Biochemist: The target is a DinB superfamily protein from Thalassoglobus: MDSTITAFRFTLSYAKDLVHDIDDADMAQMPHPGMNHPAWILGHLALGADFVSLLLGGELETDEQWMKTYGPGSQPIDDRSAYASKAELLSLMDQLYERAEKIASAATEEQLAGPNQTPFLVEQFPTVGDLLIHLLTTHPASHLGQLSAWRRCVGKKSVLGV

The starting nanobody, numbered sequentially like the target, is: QVKLQESGGGLVQPGESLTLSCAVSVRNFSKSSTGWYRQAPGKQREMVASIFLFDYTDYLDSVKGRFTVSRDNTKNTVKLQMNSLKPEDTAIYYCNAVKYGGGGPRRYWGQGTQVTVSS

Predicted starting complex, target first:
């Protein structure tokens, strides 16, 4: 198993730990204006996993409304009703992470060497493989760091002791 | 096979408007990405406006507020409304689309249409 896939699995388990003690009603709380909150972060990471599958020849399972609410360029708001329930977010993350892991594990060298054909970070990540490493590791790690900081803003303890 | 055909280019005065149109021959157009790049003489090709998948739009900073990209999924067309044109907007404008699926994403280009804004 590629070490990148091991890191990807860890980000799912870490996400679950970071939200385990957050009540569903509090998932969209914004302690500071414009701060990404747990509901948005989980939905955004679910979309990221769906993009992994798309880049490797799969089809998106998320829809247009998910893209508008959680996707690139969306702005979190502190209206809880605008976001899916905690249970729905976690269920979709499980589903899309599992699918993305299977597809990424089966990726060929030819697919990974192909050019990045998305609008995102093409100069930094010129190949599919470069973008996938970001989507599997650094992207979820960055957003989970935001979630860990959010926990401190609302008075919760760190999860990994840091 | 994906085919793209631009139209609507031409010569205009500063401050005038143009609408570029592109017919895109691709299955599942609403799940493709599409948009406009441009290339001025002696410069690199640059993204002007894009629609990623459904309706996520992005713009080159210098055209924000002046240019609007849109698409009609029933007619498989993408348009670029260009308002308040400036001489620095002079370029060949290329329609493009990205088809996802199969062996992964692949980008296709049109032939280009010239836009000239007189100085």

Structural biologist: All structures and binding effects here are computed predictions, not measurements.

Biochemist: What do K99P and R107K do in the binder's CDR3?

Structural biologist: K99 has no lasting contact, while R107 lies against target Q117 and hydrogen bonds to it, backbone included. The variant is predicted to bind worse and cannot be placed reliably. Lysine may not reproduce arginine's bonds, or proline may distort the loop.

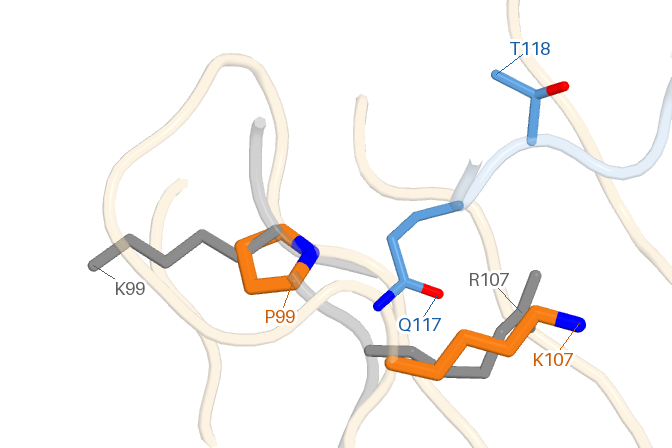
K99P and R107K, overlaid on the earlier pose near target Q117 and T118, with old side chains gray, new ones orange and target residues blue. In every panel, a dashed line is a polar contact in that particular model; a bond that most other predictions lack is treated as absent in the text.

Biochemist: What about F52Y, Y100F and G103A?

Structural biologist: In CDR2, F52 nestles among target F51, M67, T118, P119 and F120. In CDR3, Y100 rests on target L54 and G103 grazes target Q111. Predicted affinity falls, with no dependable pose. A hydroxyl may suit F52's greasy surroundings poorly, but any of the three could be responsible.

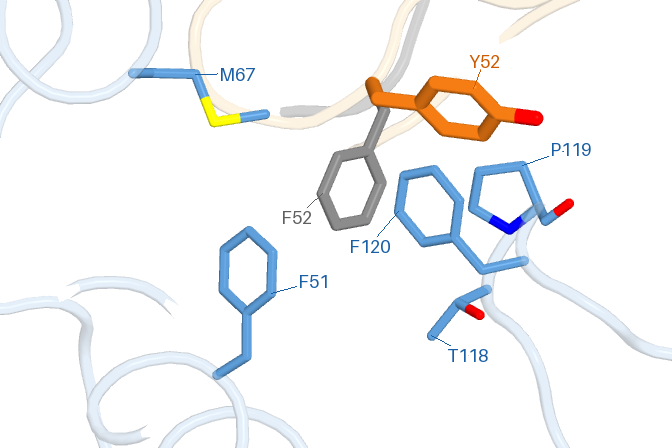
F52Y, overlaid on the earlier pose among target F51, M67, P119 and F120.

Biochemist: And Y56N alone?

Structural biologist: Y56, in CDR2, leans on target P72 and F120. Computed binding goes up, making this the best design so far. N56 hydrogen bonds to the backbone of P72, so a small polar group seems to suit this loop edge better than a ring. Binder D55 also no longer sits close to the like charge of target E64.

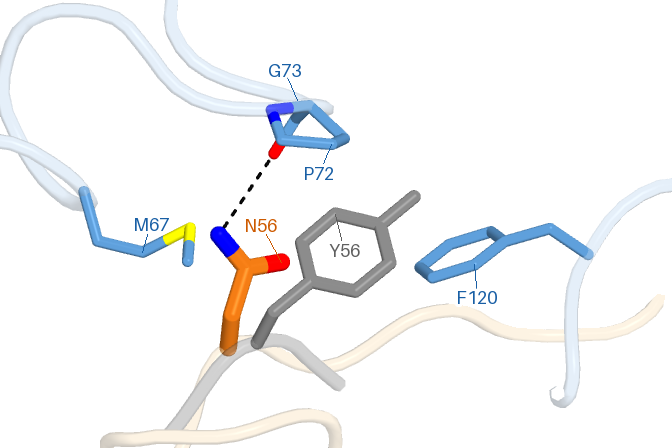
Y56N beside target M67, P72 and F120.

Biochemist: Keeping N56, what happens with G104D?

Structural biologist: This CDR3 glycine brushes target L55, L56 and G57. Predicted affinity drops sharply, and the pose becomes uncertain. In this design, the carboxylate may end up beside the leucines without a polar partner.

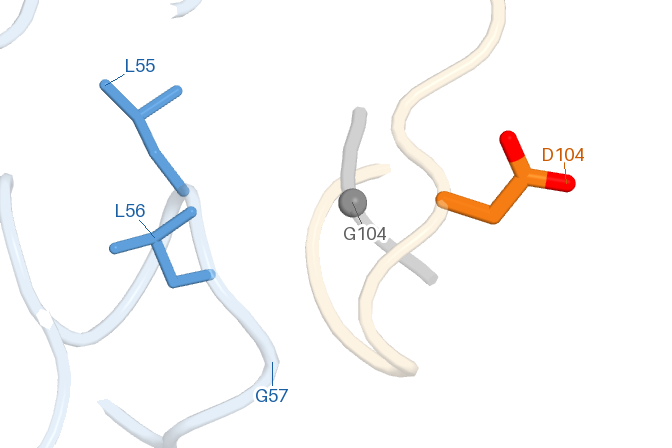
G104D near target L55, L56 and G57.

Biochemist: How do D58T, Y100W and G101F fare?

Structural biologist: D58, in CDR2, makes no consistent contact, Y100 rests on target L54, and G101 skims target G57. The variant is predicted to bind much worse. With no trustworthy pose, I can only suspect that two larger rings side by side crowd CDR3.

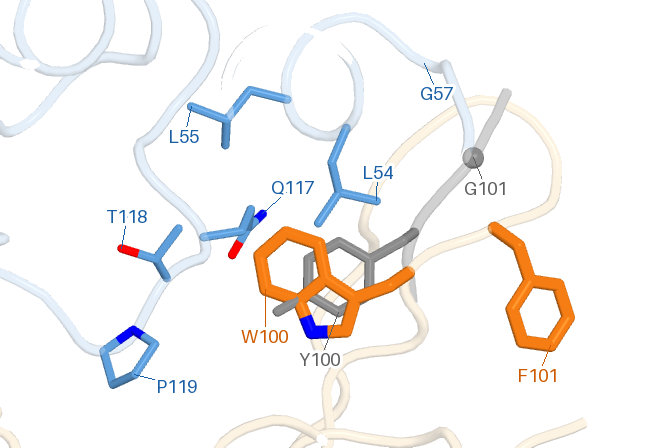
Y100W and G101F near target L54, G57 and Q117.

Biochemist: Suppose D58T and Y100W come with R106Q instead?

Structural biologist: R106, in CDR3, only grazes target Q117. Predicted affinity increases greatly, and this becomes the best design so far. W100 spans target L54, Q117 and T118, while T58 and binder S50 both meet target P119. Q106 has no regular partner. The broader ring and the uncharged threonine plausibly cover more of this surface, though no mutation is isolated. The contrast suggests that G101F hurt the previous variant, that R106Q helps this one, or both.

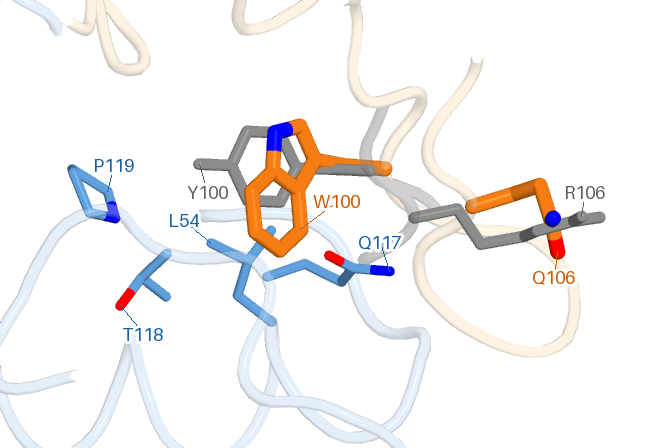
Y100W and R106Q with target L54, Q117, T118 and P119.

Biochemist: With those three carried forward, what about G104R and P105G?

Structural biologist: G104 brushes target G57, and P105 sits against target Q117. Computed binding goes down. R104 reaches target G114, but G105 hardly meets Q117. Losing proline's contact and stiffness may cost more than arginine adds.

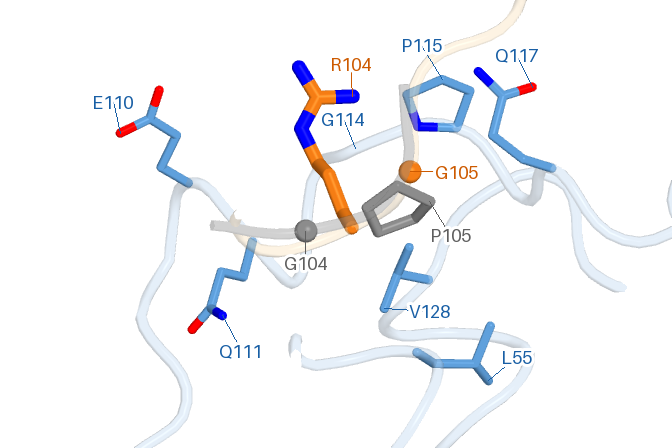
G104R and P105G near target G114 and Q117.

Biochemist: What do S50N and F52Y give?

Structural biologist: S50 touches target P119, and F52 fits among target F51, L54, M67, P119 and F120. Predicted affinity falls steeply, and no convincing pose emerges. Tyrosine again may bring a hydroxyl into a nonpolar patch, though asparagine could also be at fault.

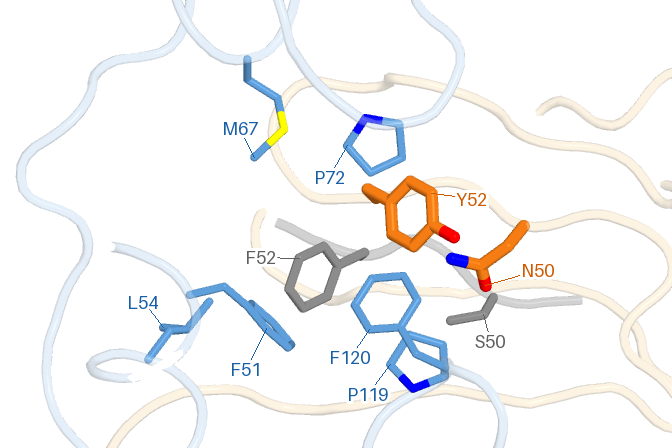
S50N and F52Y among target F51, L54, M67, P119 and F120.

Biochemist: And F52V by itself?

Structural biologist: That replaces the ring touching the same hydrophobic patch. The variant is predicted to bind far worse and has no reliable placement. Valine is nonpolar too, but probably too short to bridge the target's helices and its P119 loop.

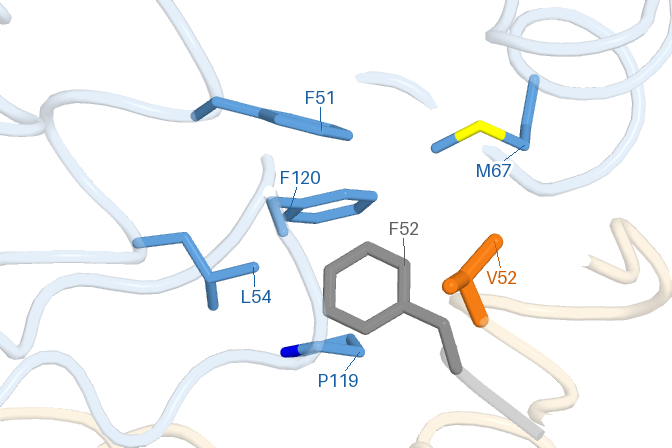
F52V facing target F51, L54, M67, P119 and F120.

Biochemist: What does S50P do?

Structural biologist: S50 lies against target P119. Computed binding goes down a long way. P50 loses that contact, binder F52 leaves target L54, and binder W100 shifts from target Q117 toward F51 and P119. Proline lacks a backbone NH and may disturb the strand leading into CDR2.

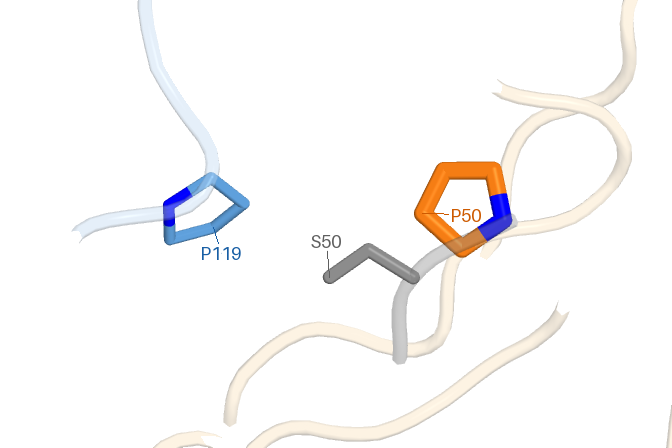
S50P beside target P119.

Biochemist: How about F54Y with V98Y?

Structural biologist: F54, in CDR2, lies along target D63, E64 and M67, while V98, in CDR3, touches target Q117. Predicted affinity decreases greatly, leaving the pose unresolved. Tyrosine may be too bulky at 98, but I cannot separate the two mutations.

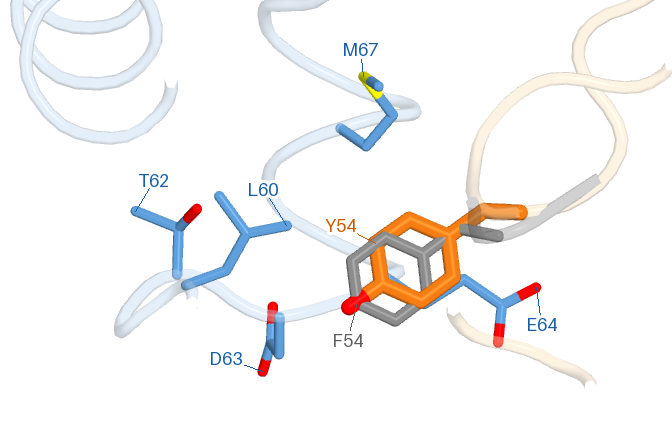
F54Y near target D63, E64 and M67.

Biochemist: And F54W with G102F?

Structural biologist: F54 has those same partners, and G102, in CDR3, skims target G57. The variant is predicted to bind worse. W54 keeps the old contacts and F102 forms a backbone hydrogen bond with G57, so the contacts do not explain the decline.

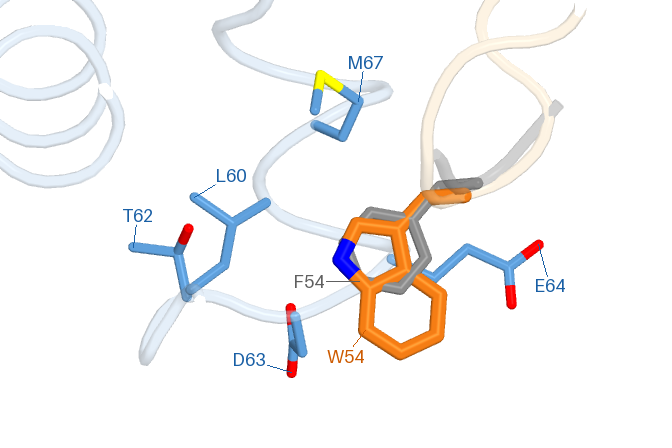
F54W alongside target D63, E64 and M67.

Biochemist: What comes of S50I and L53W?

Structural biologist: S50 meets target P119, and L53, in CDR2, touches target L54 and L60. Predicted affinity falls heavily. I50 still meets P119, but W53 now lies on target L60 and M67 and the binder shifts, taking F52 away from target F51, L54 and M67. The large indole may be prying that anchor loose.

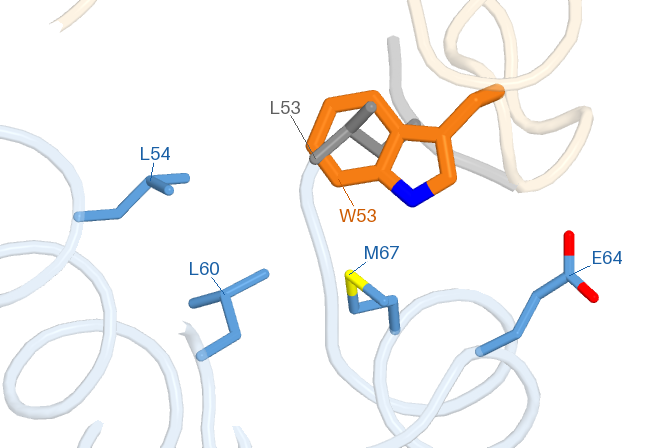
L53W near target L54, L60 and M67, with the old binder overlaid on the new pose.

Biochemist: What about G104Y, P105Q and R107K?

Structural biologist: G104 brushes target G57, P105 rests on target Q117, and R107 hydrogen bonds to Q117. Computed binding goes down sharply. Y104 adds little contact, Q105 bonds to the backbone of target L55, and K107 touches Q117 without hydrogen bonding. The weakened hold on Q117 is a plausible cause.

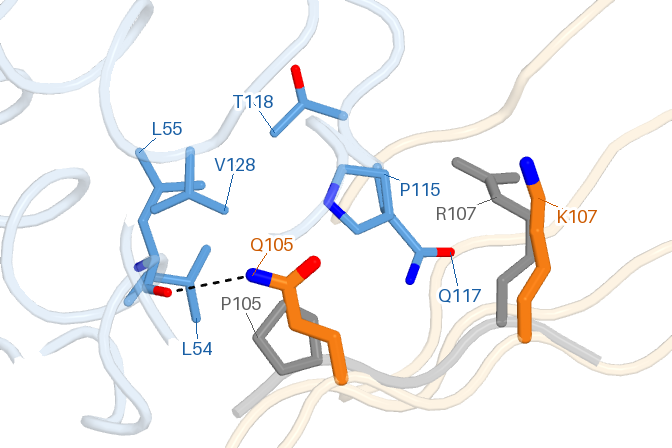
P105Q and R107K near target L55 and Q117.

Biochemist: And G103L alone?

Structural biologist: G103 just reaches target Q111. The variant is predicted to bind much worse. L103 hydrogen bonds to Q111 through its own backbone, but its side chain finds nothing to rest on. The loop may need glycine's flexibility here.

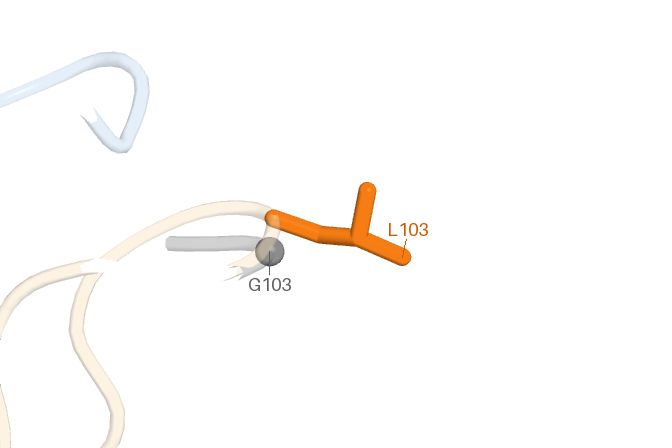
G103L, with no target residue close enough to be drawn.

Biochemist: How does F54Y do with G102A?

Structural biologist: F54 lies along target D63, E64 and M67, and G102 skims target G57. Predicted affinity decreases markedly. Y54 keeps those contacts, and A102 only brushes target L56 and G57. However, binder F52 and L53 both lose target L54, and binder S50 loses target P119. Either mutation might be unseating CDR2.

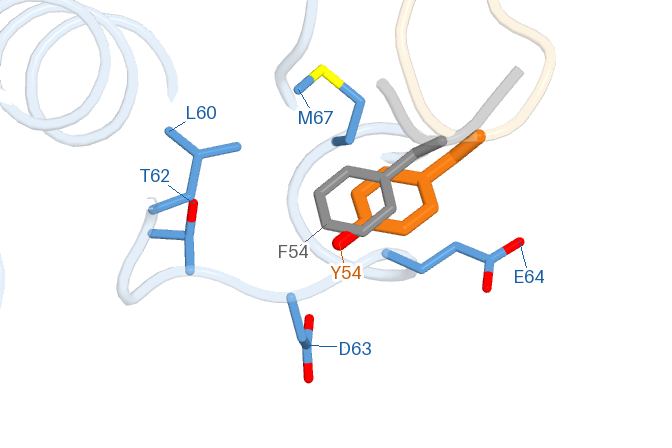
F54Y beside target L60, D63, E64 and M67.

Biochemist: What happens with S50T, G101E and G102P?

Structural biologist: S50 touches target P119, and both glycines lie lightly against the target's G57 loop. Computed binding goes down. T50 keeps P119, while E101 and P102 only graze G57. The binder shifts, gaining contacts at target P119 and P72, but its W100 and R107 lose contacts with target Q117. Replacing both glycines may reshape CDR3.

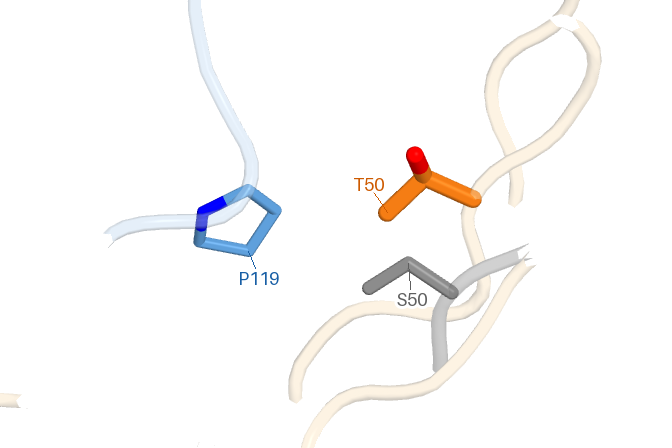
S50T next to target P119.

Biochemist: And S32T together with G104D?

Structural biologist: S32, in CDR1, has no persistent contact, and G104 brushes target G57. Predicted affinity rises, so both mutations are kept. T32 still has no steady partner, but D104 lies against target Q111 and hydrogen bonds to it, while binder G103 gains a backbone bond with G57. Aspartate now has a polar partner, which may explain the contrast with G104D earlier. The intervening mutations or S32T could be what allows that.

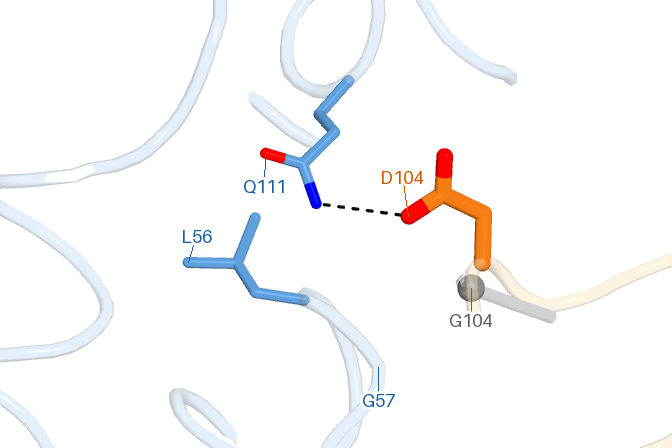
G104D near target L56, G57 and Q111.

Biochemist: Which design is best overall?

Structural biologist: That one, carrying S32T, Y56N, D58T, Y100W, G104D and R106Q. It has a confidently modelled interface and is predicted to bind far better than the start.

Its sequence is: QVKLQESGGGLVQPGESLTLSCAVSVRNFSKTSTGWYRQAPGKQREMVASIFLFDNTTYLDSVKGRFTVSRDNTKNTVKLQMNSLKPEDTAIYYCNAVKWGGGDPQRYWGQGTQVTVSS

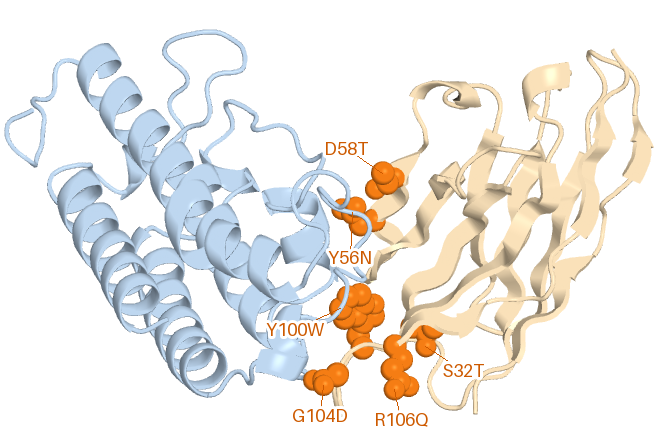
The final complex, with the target pale blue, the binder pale orange and side chains that differ from the start as orange spheres.

Biochemist: So what does this target want from a binder?

Structural biologist: The predictions favor a hydrophobic center with polar contacts around it. Binder F52 supplies a ring for target F51, M67, P119 and F120. Beside it, L53 covers target L54 and L60, F54 lies along target L60, D63, E64 and M67, and W100 spans target L54, Q117 and T118.

At the rim, they favor a small serine at binder position 50 against target P119, and asparagine at 56 for the backbone of target P72. Binder V98, P105 and R107 hold target Q117, and glycines 102 and 103 make backbone bonds to target G57. Aspartate at 104 suits target Q111, but is favored only alongside the other retained mutations.

They argue against valine at binder position 52, proline at 50 and leucine at 103. Variants with tyrosine at 52, larger rings at 53 or 54, lysine at 107, or replacements for glycines 101 and 102 also have lower predicted affinity, although those mutations always come with others.